# A minibinder against an S9 peptidase domain

A tryptophan, flanked by a tyrosine and leucines, marks a hydrophobic helix at this binding site, with strands and loops close by. The target is a peptidase S9 prolyl oligopeptidase catalytic domain-containing protein from the FCB group, possibly just one domain of it. All structures and binding outcomes here are computed by a model, not measured.

Target: MGNAYQHAIVNDAGDGPGRDVMAGLAVVKKRGFVDTTRIAVSGWSWGGFVTIWLTGHFHGFRAAVAGAAATDLLDMYALSDLNVIRRHSIVGSPWVGGREQRYREQSPITYASRIRTPTLILHDTKDARVTVTQSYKLYHALRDNGVAVKFVAYPVPGHFPGDPVRARDVYSRWLDWLDHYLGSAVSAK

Starting binder, 89 residues: MKRKVRVRIFRGTKEKAVELLMRLGEKYGDIAVVLIFDYPKDSDPDDGDPEVYLAVFFDDDDDDDDLDLDDFDDDDGVEVEDIEVEVDD

A model of the two together, with the target as the first chain:
Amino acid sequence: MGNAYQHAIVNDAGDGPGRDVMAGLAVVKKRGFVDTTRIAVSGWSWGGFVTIWLTGHFHGFRAAVAGAAATDLLDMYALSDLNVIRRHSIVGSPWVGGREQRYREQSPITYASRIRTPTLILHDTKDARVTVTQSYKLYHALRDNGVAVKFVAYPVPGHFPGDPVRARDVYSRWLDWLDHYLGSAVSAK
Amino acid sequence: MKRKVRVRIFRGTKEKAVELLMRLGEKYGDIAVVLIFDYPKDSDPDDGDPEVYLAVFFDDDDDDDDLDLDDFDDDDGVEVEDIEVEVDD
Repeated sequence: MGNAYQHAIVNDAGDGPGRDVMAGLAVVKKRGFVDTTRIAVSGWSWGGFVTIWLTGHFHGFRAAVAGAAATDLLDMYALSDLNVIRRHSIVGSPWVGGREQRYREQSPITYASRIRTPTLILHDTKDARVTVTQSYKLYHALRDNGVAVKFVAYPVPGHFPGDPVRARDVYSRWLDWLDHYLGSAVSAK
Repeated sequence: MKRKVRVRIFRGTKEKAVELLMRLGEKYGDIAVVLIFDYPKDSDPDDGDPEVYLAVFFDDDDDDDDLDLDDFDDDDGVEVEDIEVEVDD
């Protein structure tokens, strides 16, 4: 059941995982061959959640790719199927006992005005696990704040691309985004 | 209070890293992953291919046995390393 770990992250959905990633990054940075100025962050579903949390709290990333990203825990509670709620959400209704503020504080979308990282957003519009509303909110928040952002919405059900054509499109767009923001020749100006 | 976080480091090409991310997304759906691009130290980025460190963070659940980075063949210069990191709170 993993109860102890789930309790540790239930009311700490963004902060705890964010600290874990940054601790791991610090270890990798010490490996001696790492160009610490050329870092991207990417993830899908809860990895997308962590990706947007990180870009909302830290500015050391040159690019982000967020697939089917959970960015709003109120949307997750109200609109998602049961599996995501049971494993990664704050315990209890957001509209009972004053918990709504905790849901907002742990949602990456709350910090979207702080994001400056160029972000590629990928999402199936009929995704029942993570509703596409969360990617639309993210897209508008980033665009309204002048952040380089692209949103690719696939008009299909599903949480991850299951057919070869859509999978290839996701792969190509992901690589192109990384190439554009990380792999370009650096001008010596 | 301290806890341990398992960091799984994959070293390979950018193409292999994105391929791994897509396989993880297809299989697991909810794994947090961080891409770290690296170029040879003290080199012009135009002079060499980037090497990517993929730091894959799991739920702290030992039942993540389905995540099998051993599917990646070492013949392509792919390296996998597990590191435990202590994190306060």

Each step mutates the binder and compares the result with the working design, the best so far.

## Across the binder's face

Step 1. Helix residue G25 grazes target F160, and V85 in strand 4 rests on target A23 and V27. What do G25->K and V85->K do together?

Prediction: The modelled interaction gets much weaker, and no reliable pose emerges. Long, charged lysines probably suit these nonpolar spots poorly, though either could be responsible.

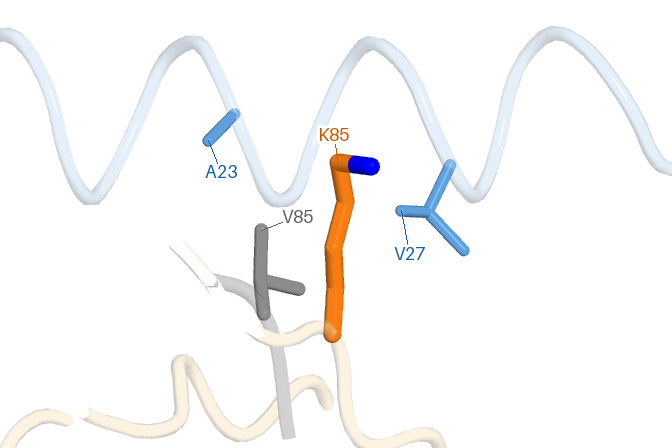
V85->K beside target A23 and V27, with the old side chain gray, the new one orange and target residues blue. In every panel, a dashed line is a polar contact in that particular model; only those that persist from model to model count as bonds in the text.

Step 2. I36 in strand 2 lightly brushes target L25, R38, I39 and A40. What follows from I36->P?

Prediction: Predicted binding is about the same. Proline packs against target I39, while binder I9 and Y53 lose contacts. The isoleucine seems to contribute little in this pose.

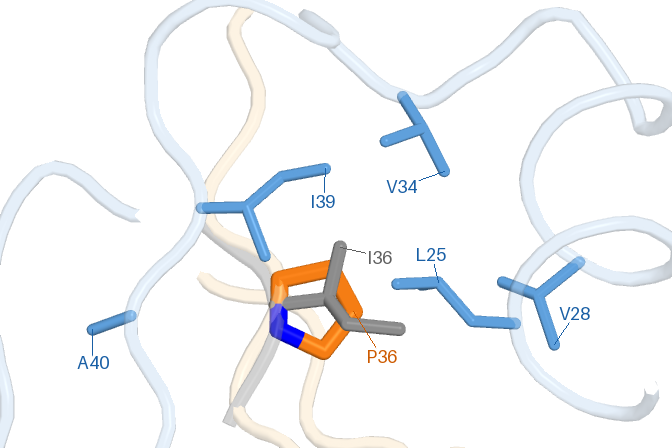
I36->P with target L25, V28, V34, I39 and A40.

Step 3. Loop residue D46 has no lasting target contact, while F57 in strand 3 lies on target V21 and G24. How do D46->E and F57->Y fare?

Prediction: The modelled interaction hardly changes. E46 stays free, and Y57 lies against target D20 instead, perhaps an even trade.

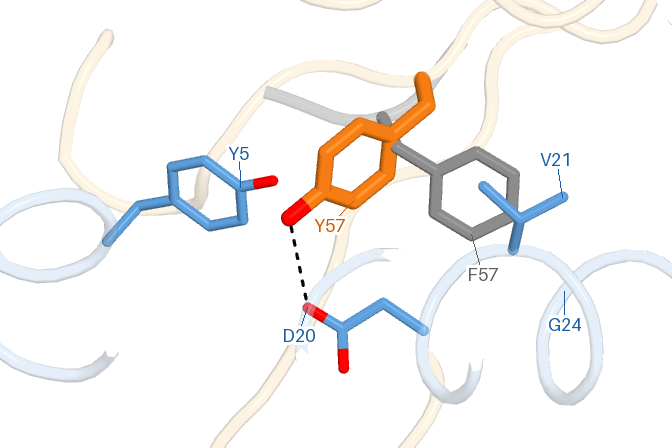
F57->Y with target Y5, D20, V21 and G24.

Step 4. E26 in the helix leans on target F160. What about E26->T?

Prediction: The predicted effect is neutral. Threonine touches the same ring, suggesting that this contact needs no charge.

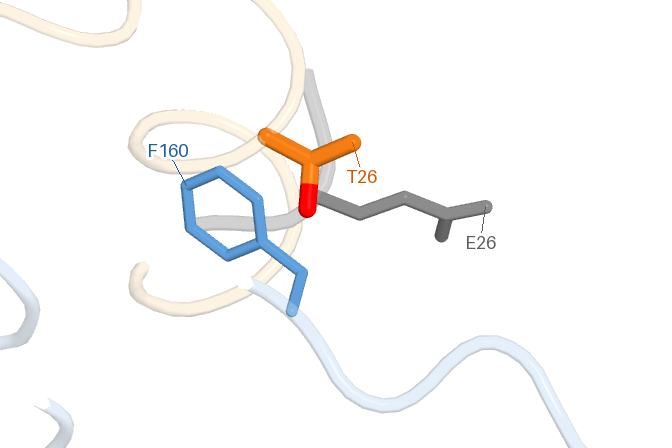
E26->T with target F160.

Step 5. Loop residue D60 makes no consistent contact, and D88 in strand 4 just reaches target R19. What do D60->W and D88->S bring?

Prediction: Predicted binding stays level. Neither new residue settles on the target, so the tryptophan's large surface apparently goes unused.

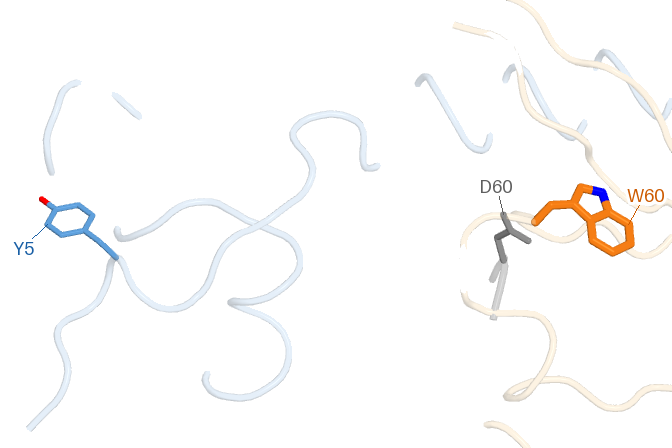
D60->W with target Y5.

Step 6. Loop residue D59 sits against target Y5. What does D59->F do?

Prediction: This is an equally good predicted binder, or nearly so. The ring finds target P17, V21 and V50, but binder I83 leaves target V27, possibly offsetting the gain.

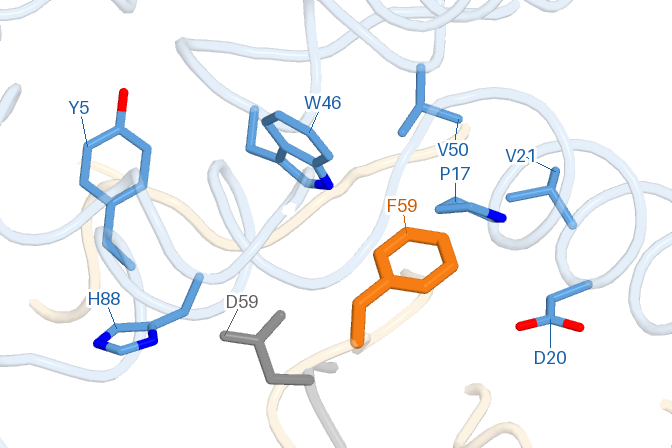
D59->F with target Y5, P17, D20, V21, W46, V50 and H88.

## Strand 2 and its surroundings

Step 7. D30, in the loop before strand 2, packs against target W46 and forms a salt bridge with target R87. What comes of D30->E?

Prediction: The mutation is predicted to strengthen binding and enters the working design. E30 only skims target W44, S45 and W46, but its neighbor I31 gains a backbone hydrogen bond to W44 and packing against W44 and F160. The longer side chain may let the strand settle against the target.

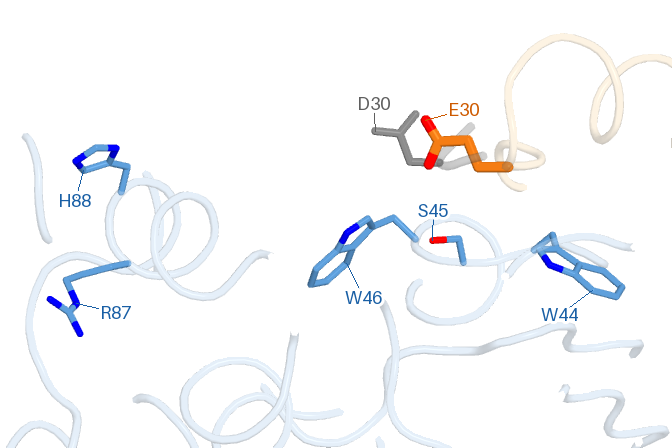
D30->E with target W44, S45, W46, R87 and H88.

Step 8. Loop residue P40 grazes target F33, V34 and D35, while Y53 in strand 3 covers F33 and V34. What happens with P40->V and Y53->K?

Prediction: The pair is predicted to diminish binding. The pose shifts, V40 has no stable contact, and K53 keeps only target F33. Losing either proline's rigidity or tyrosine's broad ring could explain it.

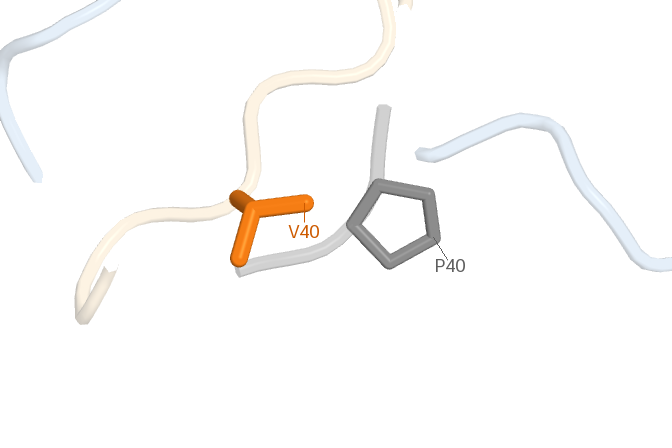
P40->V, with the old binder laid onto the new pose and no target residue near enough to draw.

Step 9. L35 in strand 2 touches target V21, L25, I39 and V41, while A55 in strand 3 has no steady partner. What do L35->V and A55->L achieve?

Prediction: The predicted effect is positive, and both join E30 in the working design. In a shifted pose, V35 pairs its backbone with target A40 and packs against target L178, while L55 reaches target L25 and V28. Binder E19 also gains a salt bridge to target R168. Valine favors strands, and leucine may fill space left beside it, but their contributions cannot be separated.

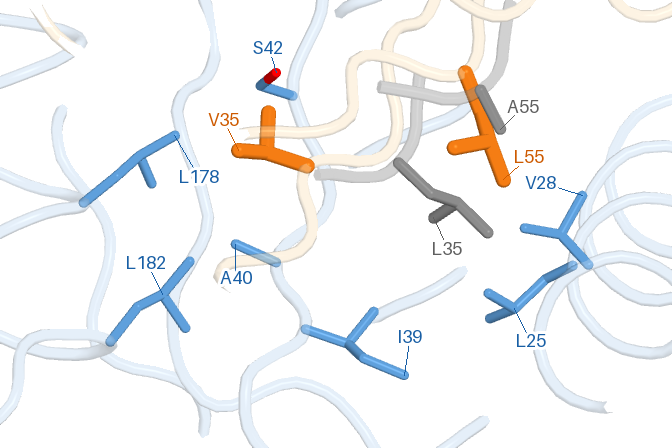
L35->V and A55->L with target L25, V28, I39, A40, S42, L178 and L182.

Step 10. F37 in strand 2 pairs its backbone with target R38 and packs against R38, L175, D179 and L182. D59 now touches target W46. How do F37->A and D59->F fare?

Prediction: This is a far poorer predicted binder. A37 retains only target L182 and loses the backbone bond, while F59 touches target P17, V21 and W46. Since D59->F alone was neutral earlier, removing the F37 ring is the likelier cause.

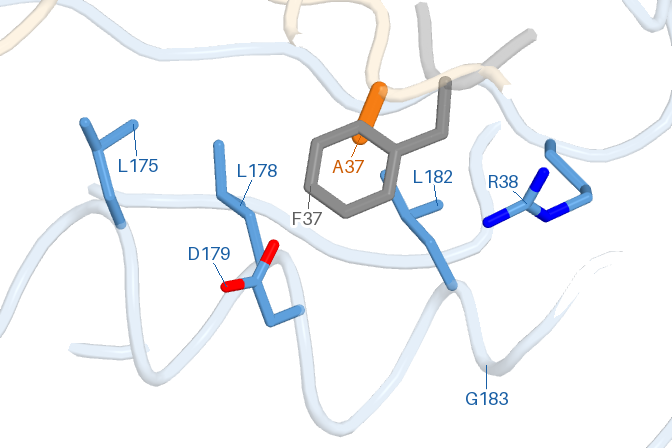
F37->A with target R38, L175, L178, D179, L182 and G183.

Step 11. Helix residue V18 contacts target Y171 and L175, and I36 now packs against target F33 and I39. What follows from V18->L and I36->P?

Prediction: The modelled interaction gets much weaker. L18 keeps the same partners, but P36 touches target L182 instead. Proline, tolerated in step 2, lacks a backbone NH and may distort a strand that now pairs with the target. Crowding by L18 remains possible too.

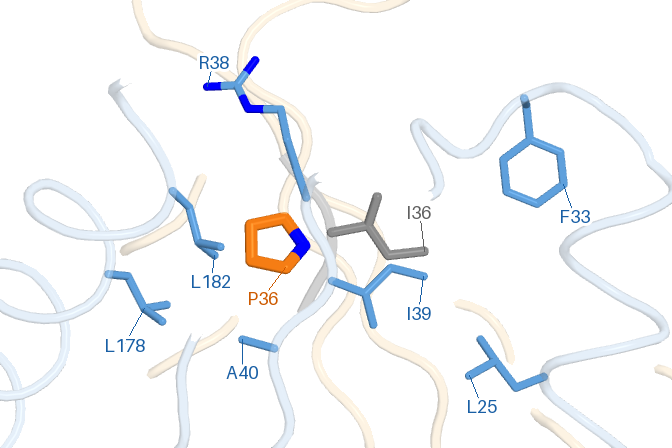
I36->P with target L25, F33, R38, I39, A40, L178 and L182.

## The helix, the acidic loop and the end of strand 2

Step 12. Helix residue E15 now has no regular target partner, and D59 rests on target W46. What do E15->S and D59->F do?

Prediction: Little changes in predicted binding. S15 stays free and F59 touches target P17, W46 and V50. Binder I31 loses its backbone bond to target W44, which may cancel any benefit.

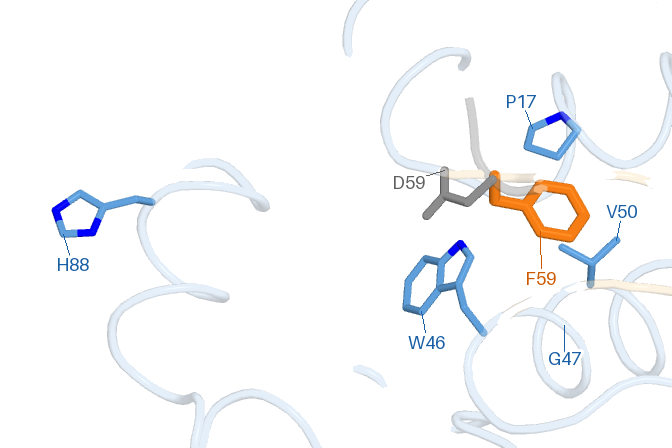
D59->F with target P17, W46, G47, V50 and H88.

Step 13. Loop residue D61 lies against target H88. What about D61->E?

Prediction: The predicted effect is negligible. Glutamate touches target R87 instead, so this edge seems to accept either acid.

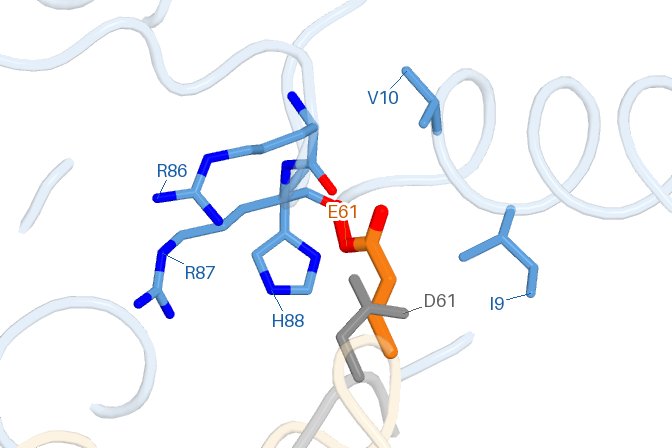
D61->E with target I9, V10, R86, R87 and H88.

Step 14. L21 in the helix packs against target Y171 and W174. What results from L21->N?

Prediction: The mutation is predicted to weaken binding. The pose shifts, and N21 keeps target W174 and hydrogen-bonds to target S42 but loses Y171. The polar bond probably fails to repay the lost hydrophobic packing.

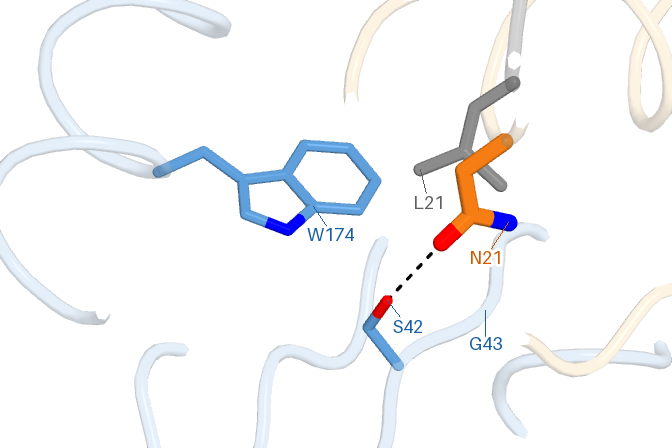
L21->N with target S42, G43 and W174, the old binder laid onto the new pose.

Step 15. D38, ending strand 2, touches target F33 and hydrogen-bonds to the backbone of target V34. What does D38->P do?

Prediction: Predicted binding is far weaker. Proline only brushes target F33, V34 and R38. It cannot make aspartate's hydrogen bond and may also bend the strand beside binder F37.

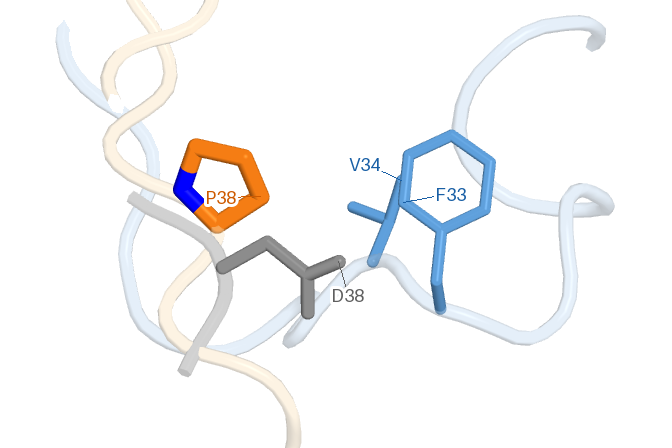
D38->P with target F33 and V34.

Step 16. Loop residue D49 has no persistent contact, and D59 sits on target W46. How do D49->E and D59->F fare?

Prediction: The modelled interaction holds roughly steady. E49 stays free, and F59 swaps W46 for target P17 and V50, apparently another even exchange.

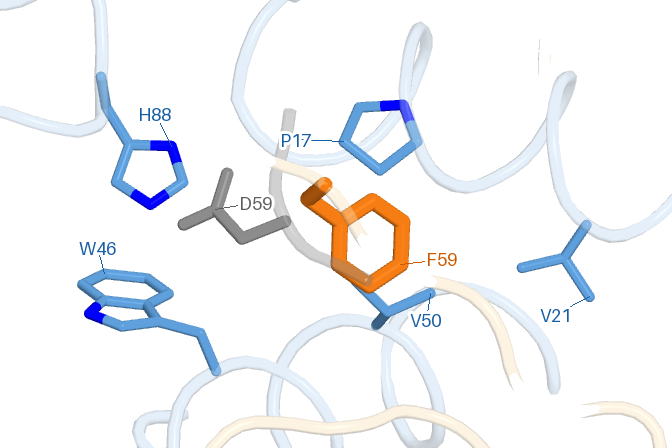
D59->F with target P17, V21, W46, V50 and H88.

## What this target wants

The best design comes from step 9 and carries D30->E, L35->V and A55->L. It is a far better predicted binder than the start, with a confidently modelled interface.

Final binder: MKRKVRVRIFRGTKEKAVELLMRLGEKYGEIAVVVIFDYPKDSDPDDGDPEVYLLVFFDDDDDDDDLDLDDFDDDDGVEVEDIEVEVDD

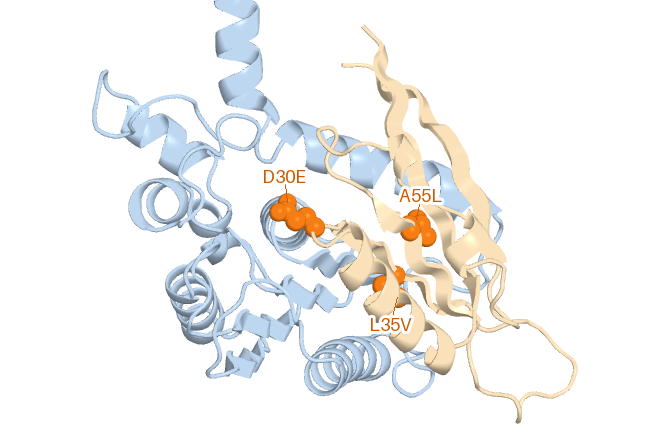
The final complex, with the target pale blue, the binder pale orange and side chains that differ from the start as orange spheres.

The predictions favor a binder strand that extends the target's sheet: binder I31, V33, V35 and F37 pair their backbones with target W44, S42, A40 and R38. They prefer glutamate to aspartate at binder position 30, leading into that strand, and valine at 35 combined with leucine at 55.

Around the strand, the models favor hydrophobic side chains: binder L21 against target Y171 and W174, and probably a large ring at 37 against target L175 and L182. Binder D38 supplies a hydrogen bond to the target's backbone. Binder positions 26, 59 and 61 tolerate the replacements tried, and extra loop bulk brings no predicted gain.

The predictions argue against proline in the paired strand, clearly at 38 and probably at 36, and against asparagine at 21. They also disfavor lysines at 25 and 85 together, and valine at 40 combined with lysine at 53.